Student: The target is a relaxase/mobilization nuclease domain protein from an unclassified Coprococcus, possibly just one domain of it: MPTREHKIKKVGGLYGLYLHYCYKLGYLPKYKKQNTARLHYLLKEDLLKLDKITQETRLLGRENISTDEQLFSYKESVLSQIKSLTDDRTHLRKQLRRNLSDDELSNVKEQITAITSKLWTLRKEVGLCDDIAERSKVIEANLETVRVYEEKQERKEQNRNDKRR

The starting design is an 87-residue minibinder: DSSYRSSLKFLFLASFLPQIMLIIFYVEFFSSKSSKSKKLISFLKSLLDELIKNNGGSFDYELFDKIVDKLEKNKLFKEILEKIKKN

Predicted structure:
Amino acid sequence: MPTREHKIKKVGGLYGLYLHYCYKLGYLPKYKKQNTARLHYLLKEDLLKLDKITQETRLLGRENISTDEQLFSYKESVLSQIKSLTDDRTHLRKQLRRNLSDDELSNVKEQITAITSKLWTLRKEVGLCDDIAERSKVIEANLETVRVYEEKQERKEQNRNDKRR
Amino acid sequence: DSSYRSSLKFLFLASFLPQIMLIIFYVEFFSSKSSKSKKLISFLKSLLDELIKNNGGSFDYELFDKIVDKLEKNKLFKEILEKIKKN
């Protein structure tokens, strides 16, 4: 048992959640040995989400998004850009039906290609915003489950110590 | 304190860290105990330590982005992810 002099600096609970997650998953020797095939199955399901969580965390950090309102505002700004660029591309496509010089035609086609590439990126961003909104609810539920489990383990440890007196 | 817990950035960082620990666990239990496996484990543990140490009061996006860039460029890490996806 650590003394008061082995205090752990807290990262607003982040370090504590990290250690508790490790205990719950059986990563530390405190938990009993588990069937390796079942453990692999459970790990695989969680690990398939890593790429998504990484992209979503990057978006949240890059755009400095902390609240659901900020997430919605960002999504709306991206949707507005998609609308504007789609309208621009429609206008450019109408210009292709005119009698354009070879230089003018090449310029219009280049602009259409650039807009199409940007639209692809922006639409991906909308998808990430929707995924973040859904995943945040799952993460909060998981953290609450961890908190309830931690409280039960603390009560069991308290009762065990009391009985040994 | 409570505002820290409700932050989307914190929630997602708190989910990211255990995912890296799961990969370390996978390599320790399901991959051969090779020089490459030990090197990957050391690399991943180093990244986790850096993230935990340097996020002491706020979400440091520049640090997170740099660490993810190192992770995505690591050939051994990409190979392990592909193995996990196939199985």

How does it sit?

Tutor: Its largely hydrophobic helix 2 lies along the target's helices, with binder L8 and F12 near target L60. Binder helix 4 covers target R58, and helix 5 reaches target L47. All structures and binding changes here are computed, with no measurement to confirm them.

Student: Binder F77, in helix 5, grazes target L50. Is the F77I design a tighter or a looser binder?

Tutor: Far looser, by prediction. I77 makes no steady target contact, the pose shifts, and binder F59 loses target G61. The phenylalanine may support the binder's own helix packing.

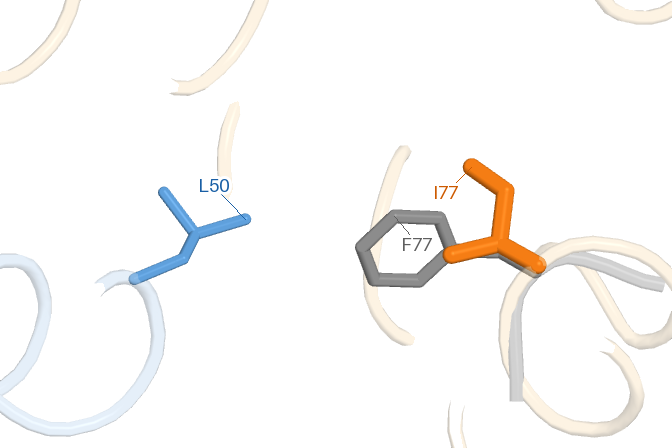
F77I beside target L50, with the old side chain gray, the new one orange and target residues blue. Here and below, any dashes link polar atoms that lie close in one sampled model; some don't hold up in repeat predictions, and the text doesn't count them.

Student: Binder E72, in helix 4, forms a salt bridge with target R58. After E72K, does the binder attach better?

Tutor: No, it is predicted to attach far less well. No reliable pose emerges, so its contacts are uncertain, but lysine would plausibly repel that arginine.

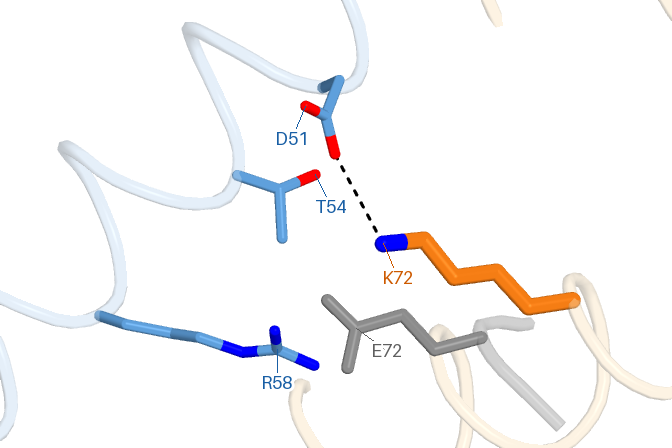
E72K with target D51, T54 and R58.

Student: In helix 2, binder L17 rests on target L14. Would L17M tighten or loosen the grip?

Tutor: Neither, the prediction suggests. Methionine keeps target L14 and adds Y18, but one flexible hydrophobic side chain seems to serve as well as the other.

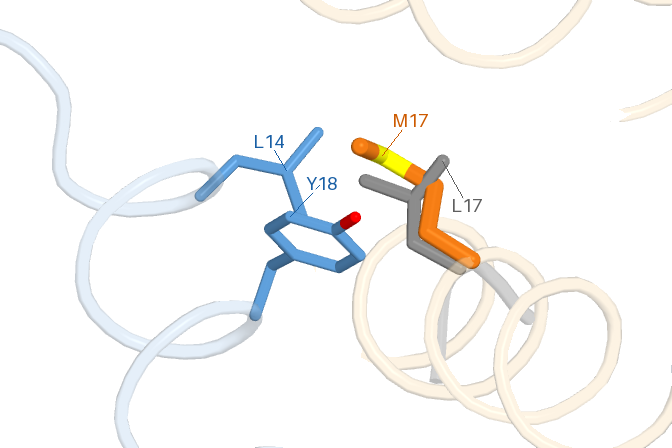
L17M with target L14 and Y18.

Student: Binder F12 nestles among target E56, T57, L60, I132, R135, S136 and I139. Is F12I predicted to be the better binder?

Tutor: No, predicted worse. Isoleucine loses target E56, S136 and I139. Neighboring binder residues pick up contacts, but the smaller side chain probably underfills this pocket.

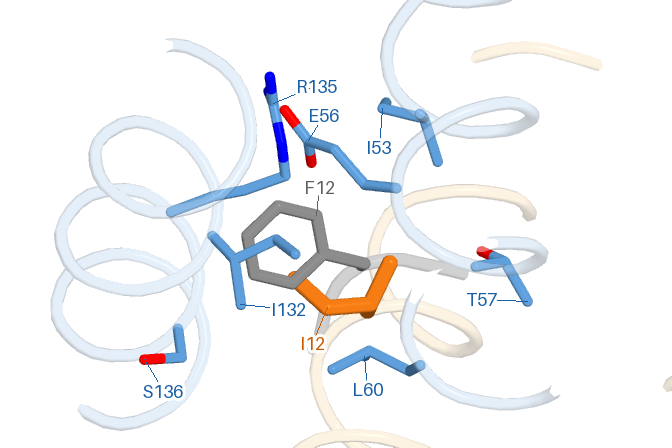
F12I with target I53, E56, T57, L60, I132, R135 and S136.

Student: Back to binder E72 and its bridge to target R58. Is E72W tighter or looser than the starting design?

Tutor: Neither; predicted affinity is about equal. Tryptophan lies against target L50 and D51, which may repay the lost bridge. That suggests lysine's trouble is its positive charge, more than the missing glutamate.

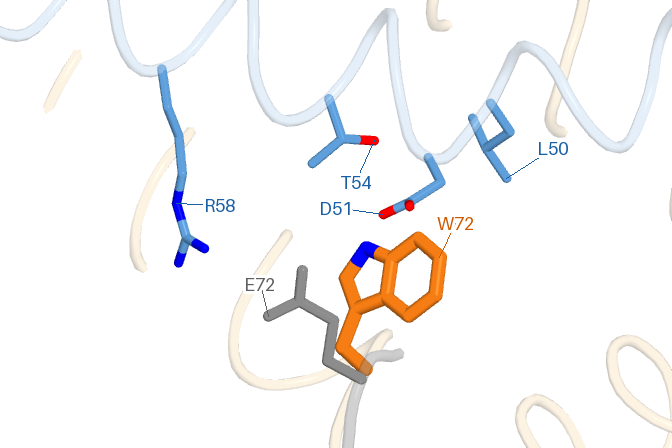
E72W with target L50, D51, T54 and R58.

Student: And F77W, where the binder's phenylalanine just brushes target L50? Does that attach better?

Tutor: No, less well in the model, although tryptophan does pack against target L50. The contacts don't explain it. With both smaller and larger replacements losing, phenylalanine's particular shape may matter.

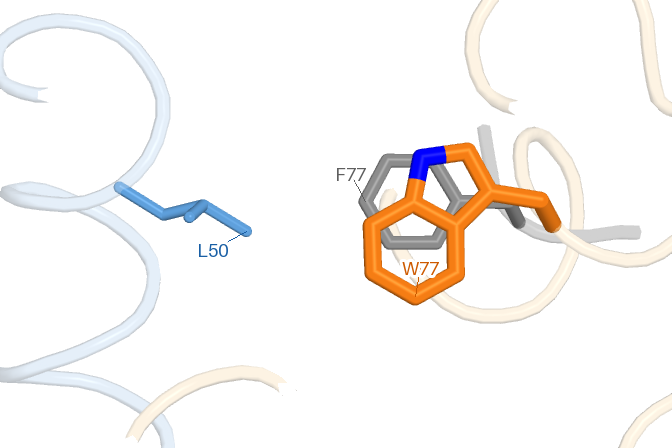
F77W with target L50.

Student: Binder I20, in helix 2, also leans on target L50. What does I20V do to the grip?

Tutor: Little, by prediction. The shorter valine hardly reaches target L50, but binder F77 now meets it, perhaps compensating.

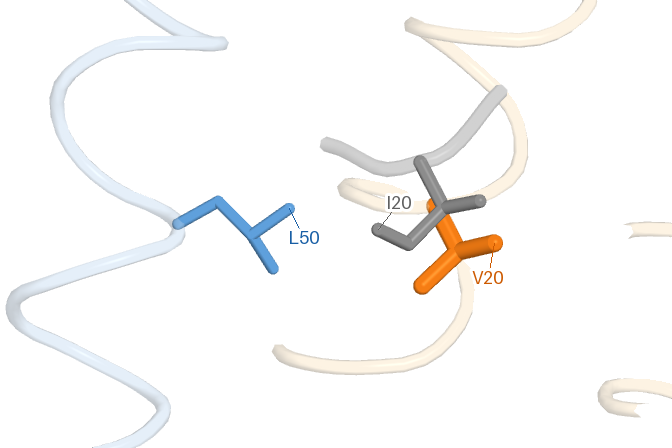
I20V with target L50.

Student: Binder P18 sits within helix 2, against target Y21. Is P18V expected to be the better binder?

Tutor: Yes, predicted better, and it becomes the current lead. Valine keeps target Y21 and adds L17. It also restores the backbone NH that proline lacks, so a steadier helix may contribute alongside the hydrophobic packing.

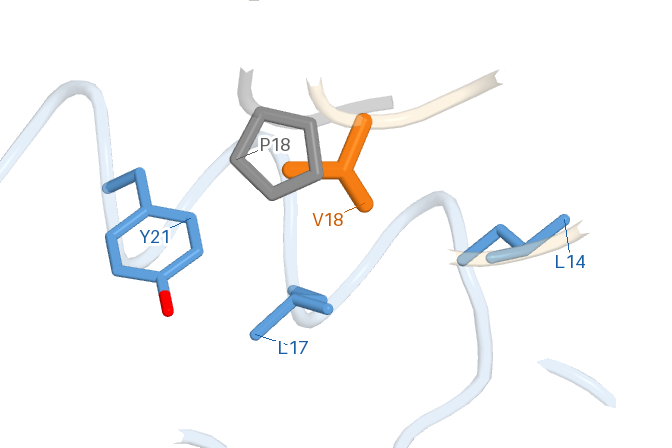
P18V with target L14, L17 and Y21.

Student: In the current lead, binder F25 contacts target C22 and Y27. Is F25L tighter or looser?

Tutor: Neither; computed affinity is much the same. Leucine loses target C22 but keeps Y27, so an aromatic ring seems optional here.

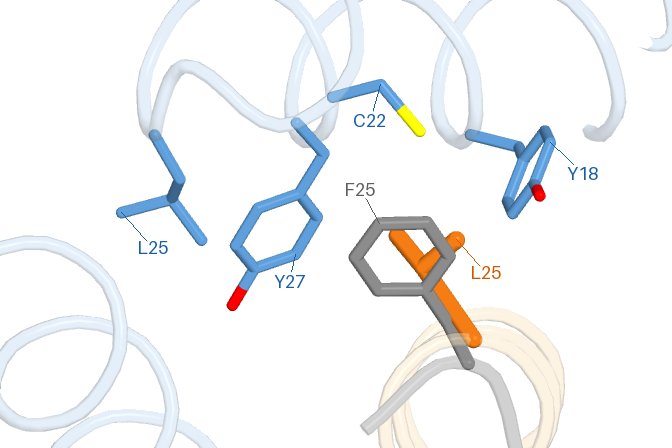
F25L with target Y18, C22, L25 and Y27.

Student: Next door, binder Y26 has no lasting target contact in the current lead. Does the binder attach better after Y26K?

Tutor: Yes, it is predicted to, and the current lead now carries P18V+Y26K. Lysine forms a salt bridge with target D46, lies against L42 and hydrogen-bonds to its backbone. A long side chain with a positive tip likely suits this acid beside a hydrophobic patch.

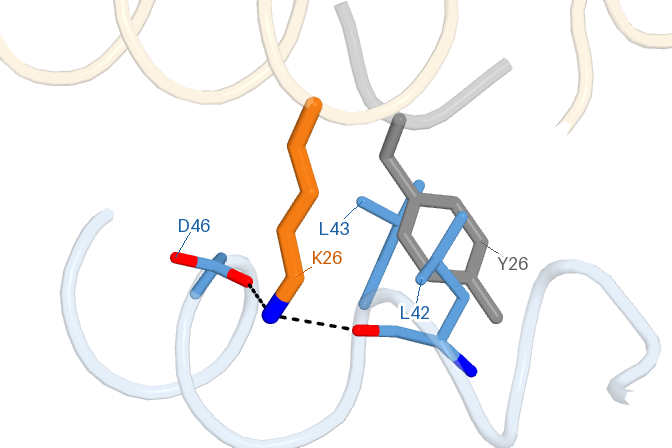
Y26K with target L42, L43 and D46.

Student: The binder's last residue, N87, skims target H40. Would N87Q tighten or loosen the grip?

Tutor: Neither, in the model. Glutamine hydrogen-bonds to target K44, but a bond at a presumably mobile chain end may be worth little.

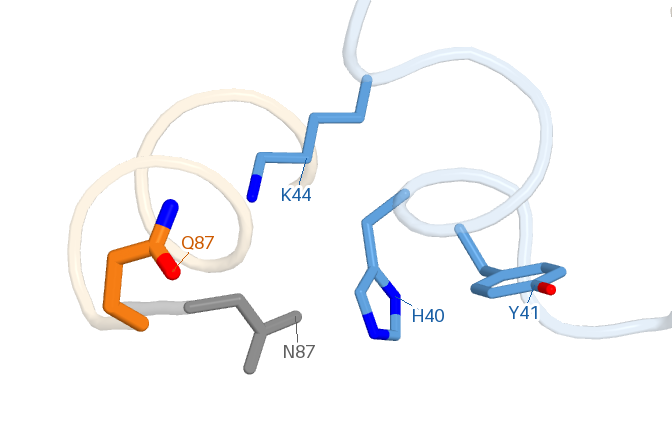
N87Q with target H40, Y41 and K44.

Student: Binder L22, in helix 2, now rests on target Y18. Is L22R predicted to bind better?

Tutor: No, predicted comparable. Arginine trades that packing for a salt bridge with target D46. Binder K26 already pairs with that acid, so another partner may add little.

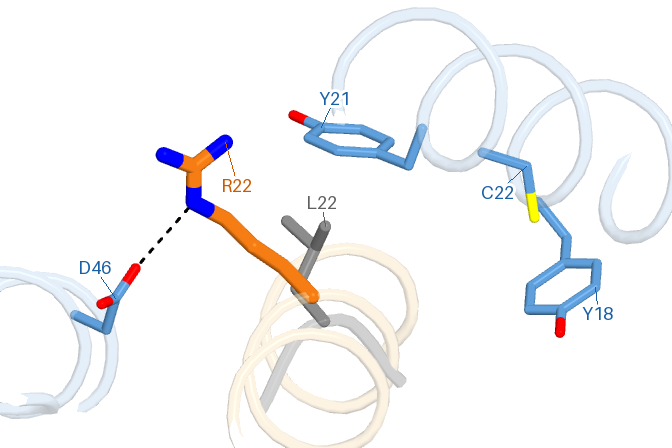
L22R with target Y18, Y21, C22 and D46.

Student: In helix 1, binder R5 scarcely reaches target E140. Is R5A tighter or looser than the current lead?

Tutor: Neither, as computed. Alanine has no stable target contact, and the arginine was probably too peripheral to be missed.

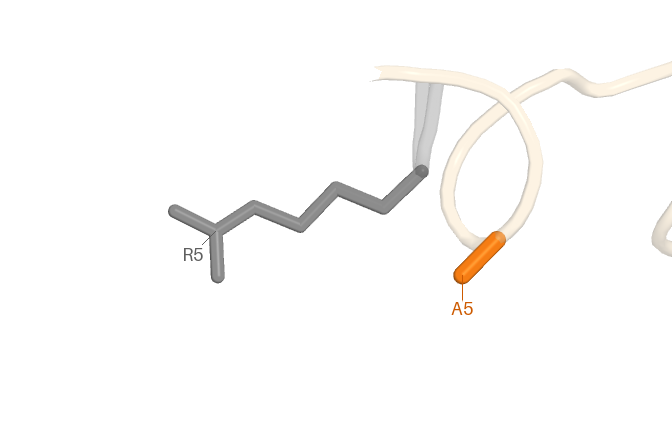
Close-up of R5A, with no target residue near enough to draw.

Student: Binder F29, late in helix 2, lies against target Y27, L28 and Y31. Does F29N attach better?

Tutor: No, about as before, by prediction. Asparagine gives up all that packing, and the contacts don't show why this costs so little.

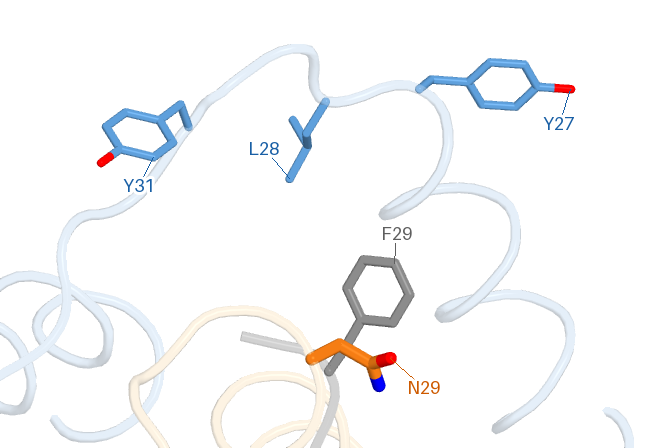
F29N with target Y27, L28 and Y31.

Student: Binder K9 touches target L60 and I65 and hydrogen-bonds to N64. How does K9E affect the grip?

Tutor: The modelled grip hardly changes. Glutamate keeps the packing and hydrogen-bonds to target S66 instead. These partners are uncharged, which may be why either charge works.

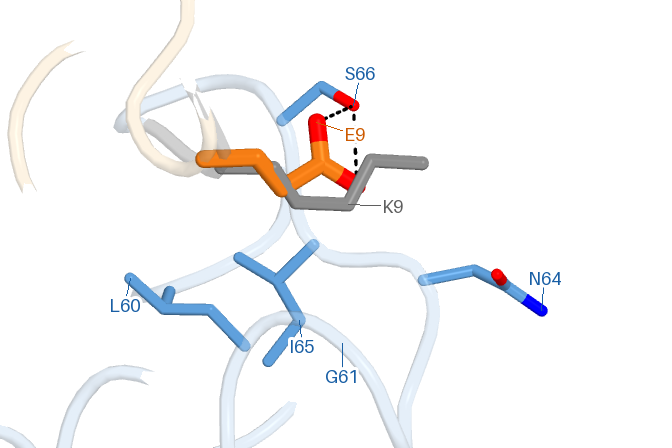
K9E with target L60, G61, N64, I65 and S66.

Student: Binder F10, in helix 2, makes no consistent target contact. Is F10G predicted to be the better binder?

Tutor: No, predicted comparable. Glycine comes only marginally close to target Y15, and the ring apparently contributes little to the interface.

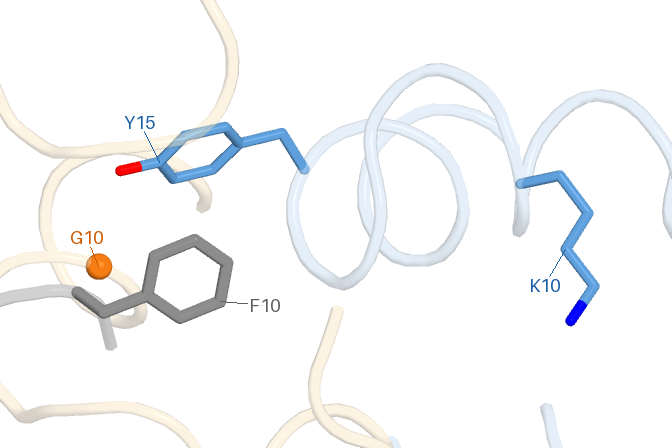
F10G with target K10 and Y15.

Student: Which design is best overall?

Tutor: P18V+Y26K, which has a confidently modelled interface and is predicted to bind far better than the start: DSSYRSSLKFLFLASFLVQIMLIIFKVEFFSSKSSKSKKLISFLKSLLDELIKNNGGSFDYELFDKIVDKLEKNKLFKEILEKIKKN

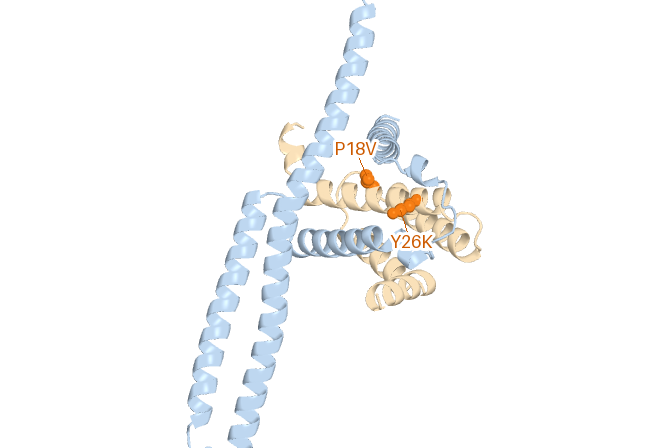
The final complex, target pale blue and binder pale orange, with the P18V and Y26K side chains as orange spheres.

Student: So what does this target want from a binder?

Tutor: The predictions favor a mostly hydrophobic helix 2, with phenylalanine at binder position 12 filling the pocket around target L60, I132 and I139. They prefer valine to proline at 18, although its contacts with target L17 and Y21 are not evident in the final model, and lysine at 26 to meet target D46 and L42. Binder 77 does best as phenylalanine, near target L47 and L50, while 72 accepts glutamate or tryptophan. Binder L8, Q19, Y61, D65 and I84 also line the interface, but no substitution tests them.

Binder positions 5, 9, 10, 17, 20, 22, 25, 29 and 87 each tolerate the one substitution tried, so an added contact need not improve predicted binding. The predictions argue against shrinking binder F12, swapping F77 for isoleucine or tryptophan, and placing a positive charge at 72, opposite target R58.